Student: The target is a DUF3572 domain-containing protein from Jannaschia.

Target sequence: MKQDDAEVIALNALAWIAGADLLDTFQSSTGVDRDTIRQAAQDPELLGAVLDFVMMDDDWVQGVCRAQSLRHETFLAARAALPGGQSPHWT

Starting nanobody, numbered sequentially: QVQLQESGGGLVQPGGSLTLSCAASGYPILLITVGWFRQAPGKENEGVAAIIGVGGDITYADSVKGRFTISRDNAKDTVYLRMNSLKPEDTAIYYCASVVPGGYSGEDKDYWGQGTQVTVSS

A model of the two together, with the target as the first chain:
């Protein structure tokens, strides 16, 4: 998956977070402010953190995937394609 | 909660230009669909232009293609409608509207501004 495709998936996940009334929770969890969120399209590290936040709750992952018609494996591939999604110590 | 405030309306001669602004608060506009609608006296509400969601695809009504340009500034949470080559039939109240994705429920929520009057008359 290209990073650009993963960025769109993560931006739509952020839209889902906002529509689910979880935006304040996201900000508390990550420490980011609203100005940072307004520029999220230009911040792939933030977009990775969005997907990490969603993965904290299986119901959130299901909601995000349903909204975008994604399979779970496609969601995980999007995380892997964003900064911090792969470890140099893979097994 | 999204709050929308339109500005930039006024009186202009045929062939003139105006730029409308829609300032959004409470929600980053990069995450939502924002568009312009208009209602002339005695007529139904008509969609004019929209920027659709995160992907930012743009649509126009056939009656305004080539004359109107919609754009957004995500850093300022503002959507613009640049109207060129204005005609008397463009006279209407122009409303900014947004569609916010429904999250858990899947039911989208609509928010509307108060409107700004555009009058095209010689």
């Amino acid at each position: 998956m290209k990073q650009d495709d993963a960025e769109v998936i993560a931006l739509n996940a952020l839209a889902w977070i906002a529509g689910a009334d979880l935006l304040d929770t996201f900000q508390s969890s990550t420490g980011v402010d609203r100005d940072t969120i307004r520029q999220a399209a230009q911040d792939p590290e933030l977009l990775g953190a969005v997907l990490d936040f969603v993965m904290m709750d299986d119901d959130w992952v299901q909601g995000v995937c349903r909204a975008q018609s994604l399979r779970h494996e496609t969601f995980l591939a999007a995380r892997a394609a964003l900064p911090g999604g792969q470890s140099p110590h893979w097994t | 909660q999204v709050q929308l405030q339109e500005s930039g309306g006024g009186l202009v001669q045929p062939g003139g230009s105006l730029t409308l602004s829609c300032a959004a608060s409470g929600y980053p506009i990069l995450l939502i669909t924002v568009g312009w609608f208009r209602q002339a006296p005695g007529k139904e509400n008509e969609g004019v232009a929209a920027i659709i969601g995160v992907g930012g695809d743009i649509t126009y009504a056939d009656s305004v293609k080539g004359r109107f340009t919609i754009s957004r500034d995500n850093a300022k949470d503002t959507v613009y409608l640049r109207m060129n080559s204005l005609k008397p039939e463009d006279t209407a109240i122009y409303y900014c509207a947004s569609v916010v994705p429904g999250g858990y429920s899947g039911e989208d929520k609509d928010y509307w501004g108060q409107g700004t009057q555009v009058t095209v008359s010689s």

All structures and binding outcomes here are computed predictions, not measurements.

Is V54->H worth making? V54, in the binder's CDR2, rests against target L11 and N12.

Tutor: Probably not; binding is predicted to fall, so the starting design remains the incumbent. The mutant cannot be placed reliably, leaving no contacts to explain why.

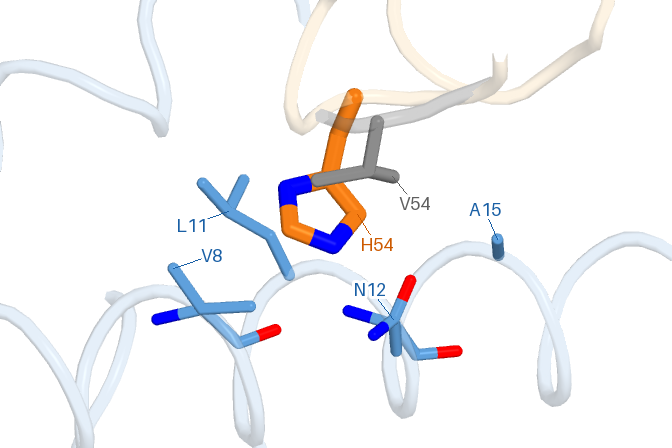
V54->H beside target V8, L11, N12 and A15, with the old side chain gray, the new one orange and target residues blue. Only one of the repeated predictions is pictured each time, with dashes for its possible hydrogen bonds; the description keeps to bonds found in a majority of the models.

Student: Would G55->R tighten or loosen the grip? This CDR2 glycine has no consistent target contact.

Tutor: Neither, likely. Predicted binding is about the same, so the incumbent stays. The arginine reaches target V8, apparently to little benefit.

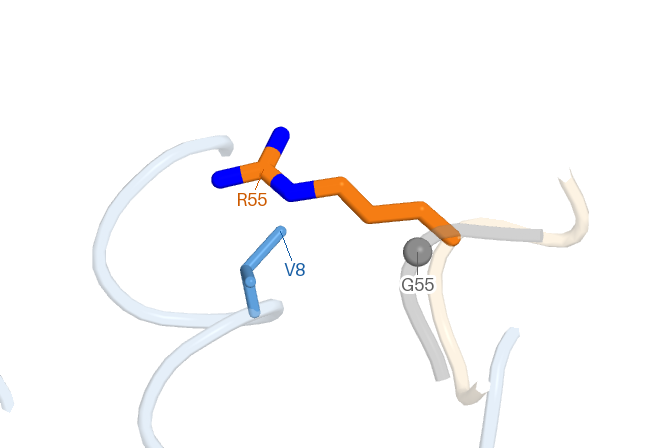
G55->R beside target V8.

Student: In CDR3, Y104 touches target W16, A20 and W60, hydrogen bonding to W60. Is the effect of Y104->W on affinity positive, negative or null?

Tutor: Positive, as predicted, making this the incumbent. Tryptophan keeps those neighbors, adds target D59, and hydrogen bonds to the A20 backbone instead of W60. Binder G103 also gains a backbone hydrogen bond to target W16. The larger ring probably covers this aromatic patch better.

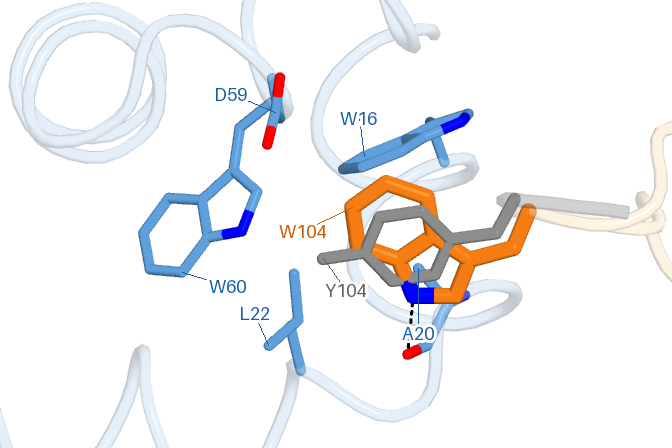
Y104->W among target W16, A20, L22, D59 and W60.

Student: How about V54->I + G103->Q? The valine touches target L11 and N12, and the glycine makes that bond to W16.

Tutor: Probably not worthwhile; predicted binding falls sharply, and neither mutation is kept. No trustworthy pose emerges, so the blame cannot be assigned.

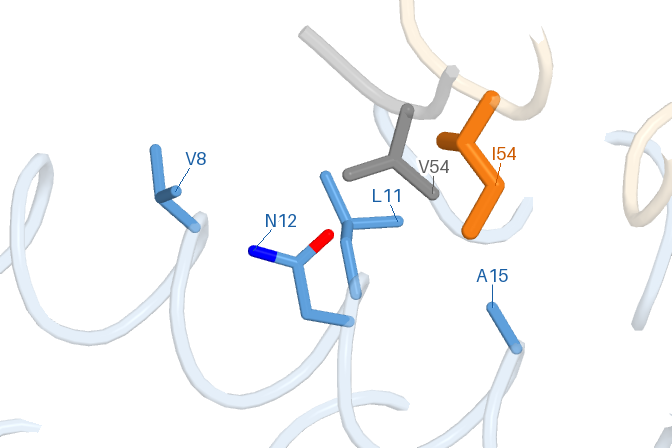
V54->I beside target V8, L11, N12 and A15.

Student: In CDR1, P28 only grazes target L23, I37 and R38. Would P28->F tighten the grip or loosen it?

Tutor: Tighten it, by prediction, and this becomes the incumbent. Phenylalanine settles against all of them and target R34, plausibly filling a hydrophobic space that proline leaves open. Binder Y27 trades a hydrogen bond to the target's A18 backbone for one to G19.

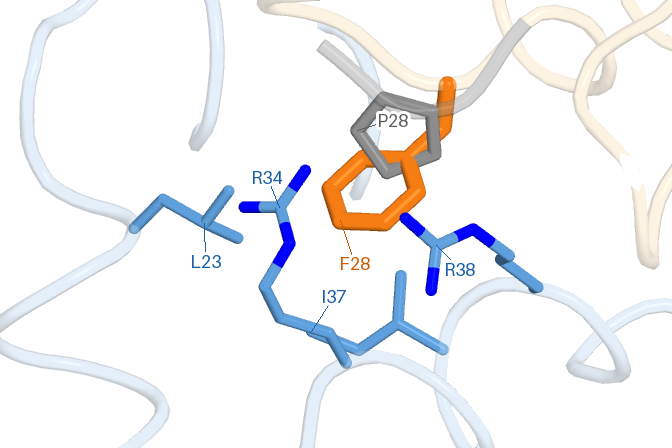
P28->F among target L23, R34, I37 and R38.

Student: Next door, Y27 hydrogen bonds to the backbones of target A15 and G19 and touches A18. Is Y27->H positive, negative or null?

Tutor: Positive for predicted affinity, so it carries forward. Histidine loses those bonds and merely brushes target A18 and R34, but binder L30 gains contact with target A40, and binder L31 with target L11. Perhaps the smaller ring lets CDR1 seat better.

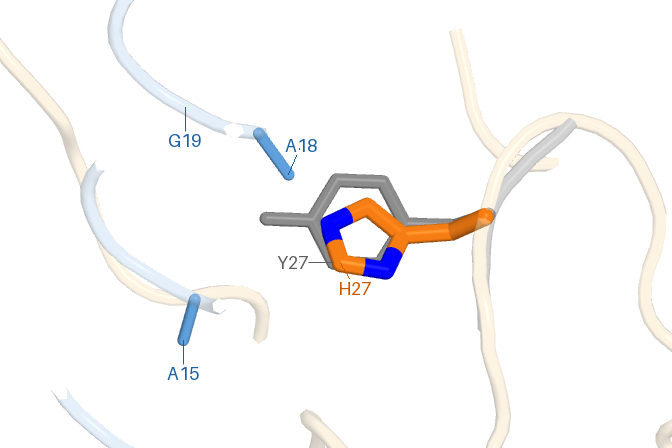
Y27->H beside target A15, A18 and G19.

Student: Is L30->V + G55->R worth it? L30, in CDR1, lies against target R38 and A40, while G55 still lacks a partner.

Tutor: Probably, yes. A gain in binding is predicted, and both join the incumbent. Valine only skims target I37, R38 and A41. Arginine forms a salt bridge with target D5 and touches V8, which binder V54 now reaches too. The charge pairing may help, but G55->R alone is neutral in the starting design, so neither mutation earns sole credit.

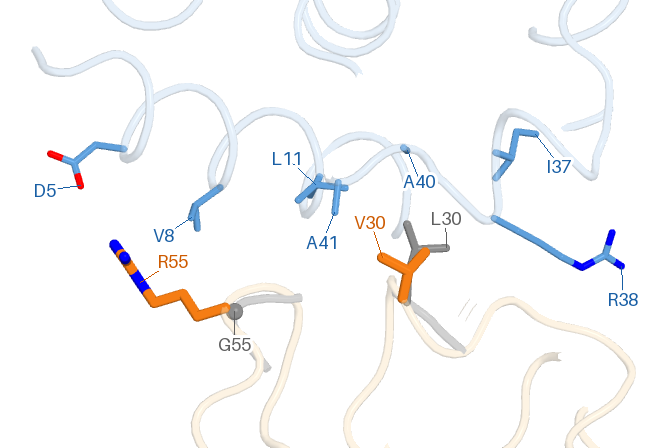
L30->V + G55->R with target D5, V8, L11, I37, R38, A40 and A41.

Student: L31, in CDR1, contacts target L11, L14 and A15; binder V54 contacts target V8, L11 and N12. Would L31->I + V54->T tighten or loosen the hold?

Tutor: Loosen it greatly, the predictions say, so the incumbent stands. Isoleucine loses target L11. Threonine keeps L11 and hydrogen bonds to N12, but loses V8. The new bond seemingly cannot repay the lost hydrophobic contact, though either mutation could be responsible.

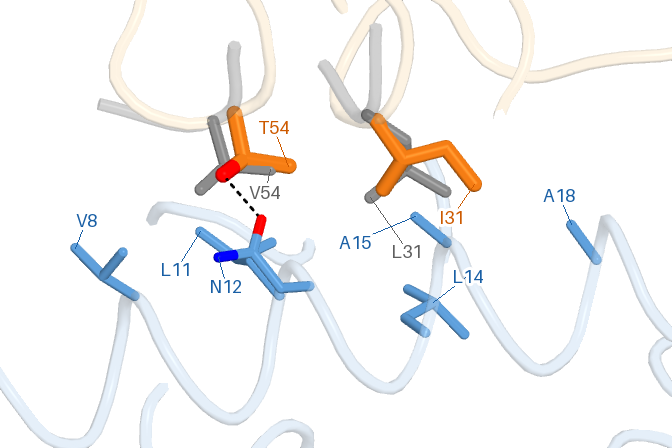
L31->I + V54->T with target V8, L11, N12, L14, A15 and A18.

Student: Which way does F28->L move affinity? The ring sits against target L23, R34, I37 and R38.

Tutor: The computed effect is strongly negative, so F28 stays. Leucine retains only I37 and R38. Binder L31 also loses target L11, and binder V54 loses target V8 and N12, suggesting that the ring helps seat both loops.

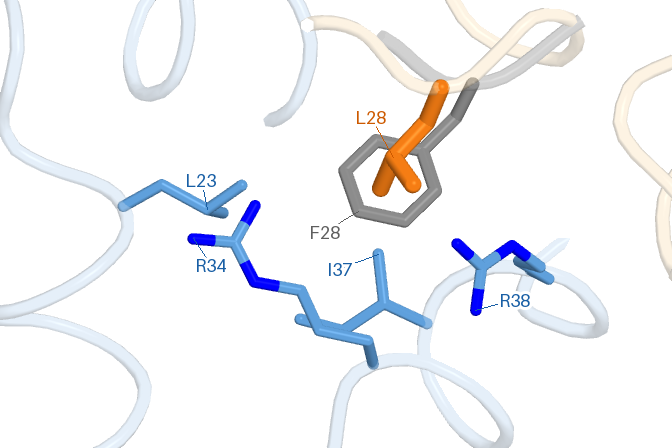
F28->L among target L23, R34, I37 and R38.

Student: Is G103->Y worthwhile, given this CDR3 glycine's backbone bond to target W16?

Tutor: Probably not; a large drop in binding is predicted, and glycine stays. Tyrosine touches target A15, W16 and A67, but that bond disappears. Binder W104 loses target D59 and W60, and its hydrogen bond moves from A20 to G19. The added bulk likely displaces the tryptophan.

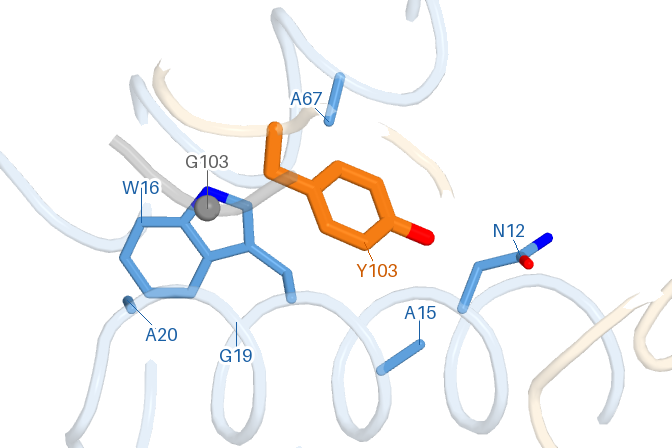
G103->Y with target N12, A15, W16, G19, A20 and A67.

Student: Would F28->P + R55->S strengthen or weaken the grip? F28 covers target L23, R34, I37 and R38, and binder R55 engages target D5 and V8.

Tutor: Weaken it substantially, as modelled, so both are dropped. Proline holds only target I37, and serine finds no lasting partner. Binder L31 and V54 lose target L11 and V8, respectively. Losing the ring and the salt bridge may both matter.

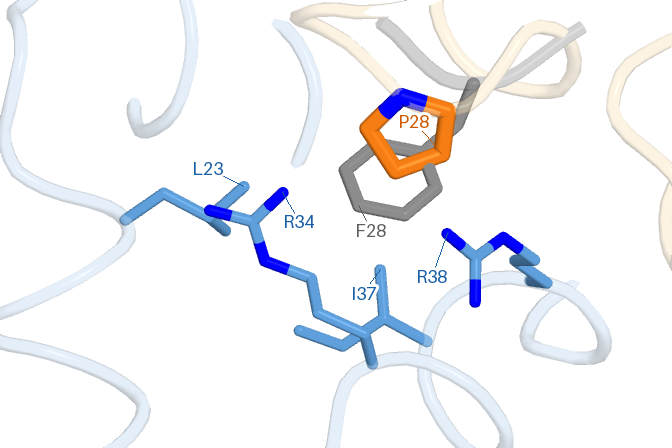
F28->P among target L23, R34, I37 and R38.

Student: Is V54->I alone positive, negative or null? The valine meets target V8, L11 and N12.

Tutor: Strongly negative for predicted affinity, so valine stays. Isoleucine keeps L11 and N12 but loses V8, and binder L31 slips off target L11. Even one extra carbon seems to upset the fit.

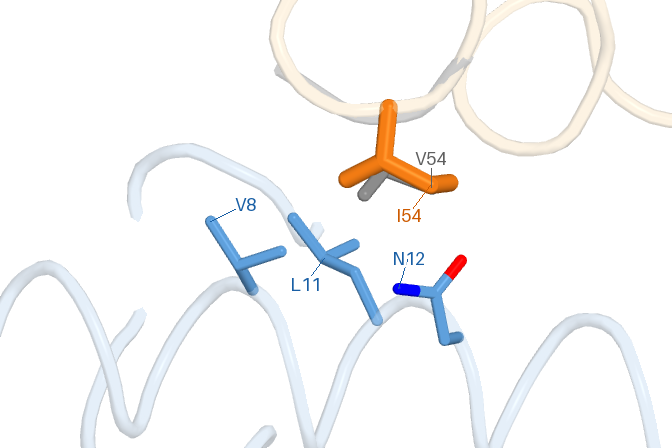
V54->I beside target V8, L11 and N12.

Student: Would L31->M + R55->Y pay off? The leucine touches target L11, L14 and A15; the arginine pairs with target D5 and touches V8.

Tutor: Probably not; expected binding falls steeply, and the incumbent holds. Tyrosine cannot form a salt bridge, but without a dependable pose the cause remains unresolved.

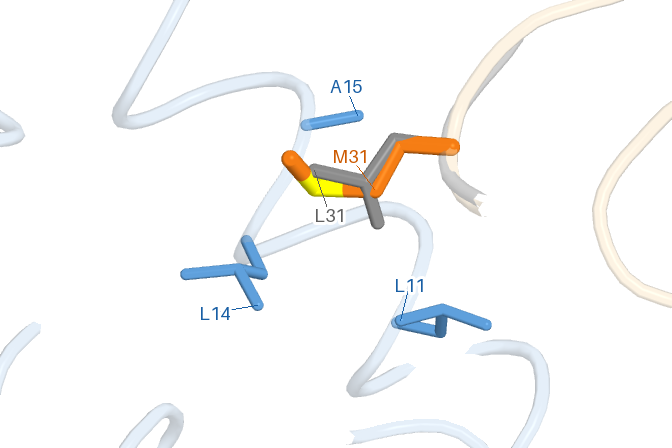
L31->M beside target L11, L14 and A15.

Student: Is the grip tighter or looser with F28->Y + G103->P? The phenylalanine contacts target L23, R34, I37 and R38, and the glycine bonds to target W16.

Tutor: Much looser, by prediction, so neither is kept. Both positions retain their partners, and proline adds packing against target W16, G19 and A20. However, binder L31, V54 and W104 lose target L11, V8 and W16, respectively. Either the hydroxyl or the rigid proline might shift the binder.

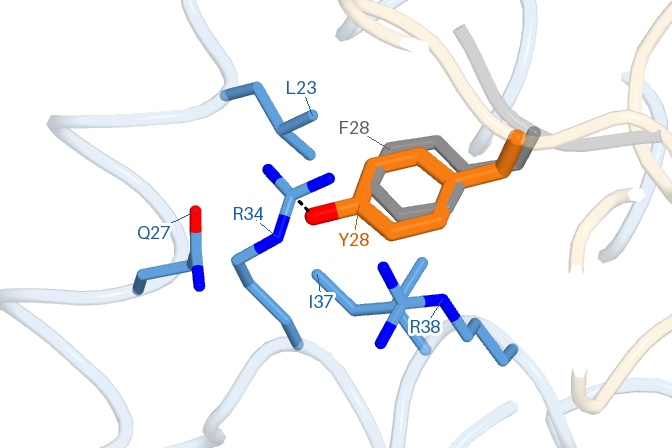
F28->Y among target L23, Q27, R34, I37 and R38.

Student: What is the effect of R55->F, replacing the arginine that engages target D5 and V8?

Tutor: Strongly negative for computed affinity, so arginine stays. Phenylalanine hardly reaches V8, and binder V54 loses target V8 and N12. This suggests that the salt bridge helps anchor CDR2 in the incumbent.

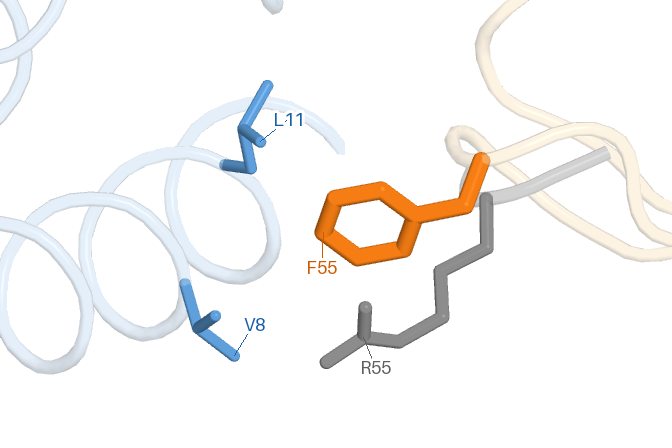
R55->F near target V8 and L11, with the old binder laid onto the new pose.

Student: Is V54->Y worth trying, where valine meets target V8, L11 and N12?

Tutor: Probably not; binding is predicted to fall a long way, and the incumbent stays. Tyrosine keeps V8 and L11 but loses N12, while binder L31 loses target L11. The ring is probably too bulky here.

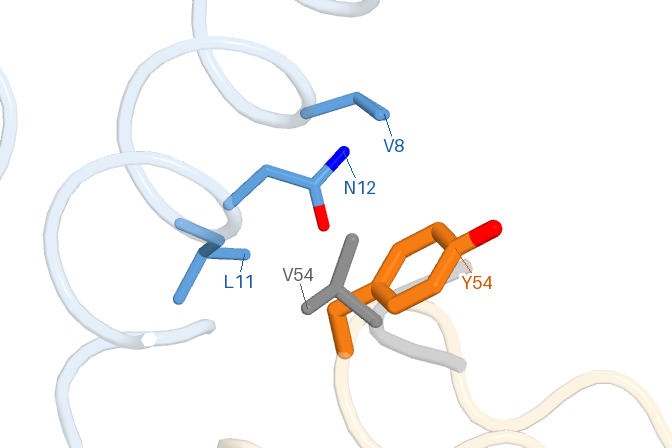
V54->Y beside target V8, L11 and N12.

Student: Which design is best overall?

Tutor: The one carrying Y27->H + P28->F + L30->V + G55->R + Y104->W. It is predicted to bind far better than the start, with a confidently modelled interface.

Its sequence: QVQLQESGGGLVQPGGSLTLSCAASGHFIVLITVGWFRQAPGKENEGVAAIIGVRGDITYADSVKGRFTISRDNAKDTVYLRMNSLKPEDTAIYYCASVVPGGWSGEDKDYWGQGTQVTVSS

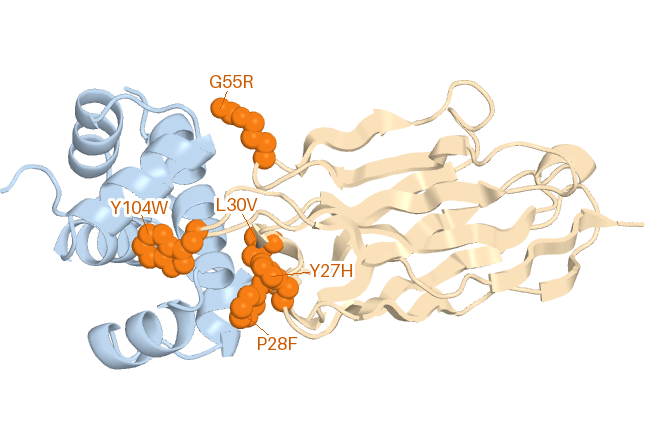
The final complex, with the target pale blue, the binder pale orange and side chains that differ from the start as orange spheres.

Student: What does this target want from a binder?

Tutor: The predictions favor closely fitted hydrophobic side chains against its helices, supported by salt bridges. In CDR1, that means phenylalanine at 28 against target L23, R34, I37 and R38, leucine at 31 against target L11, L14 and A15, and histidine over tyrosine at 27. In CDR2, they favor a compact valine at 54 and a positively charged arginine at 55 beside target D5. In CDR3, they favor glycine at 103 and tryptophan at 104 against target W16 and W60. Binder P101 also touches target A15, and framework D77 pairs with target R38, though neither is varied.

They disfavor larger residues at binder 54, bulk at 103, a smaller residue at 28, and removing the charge at 55. A new contact tends not to pay when it unseats binder L31, V54 or W104.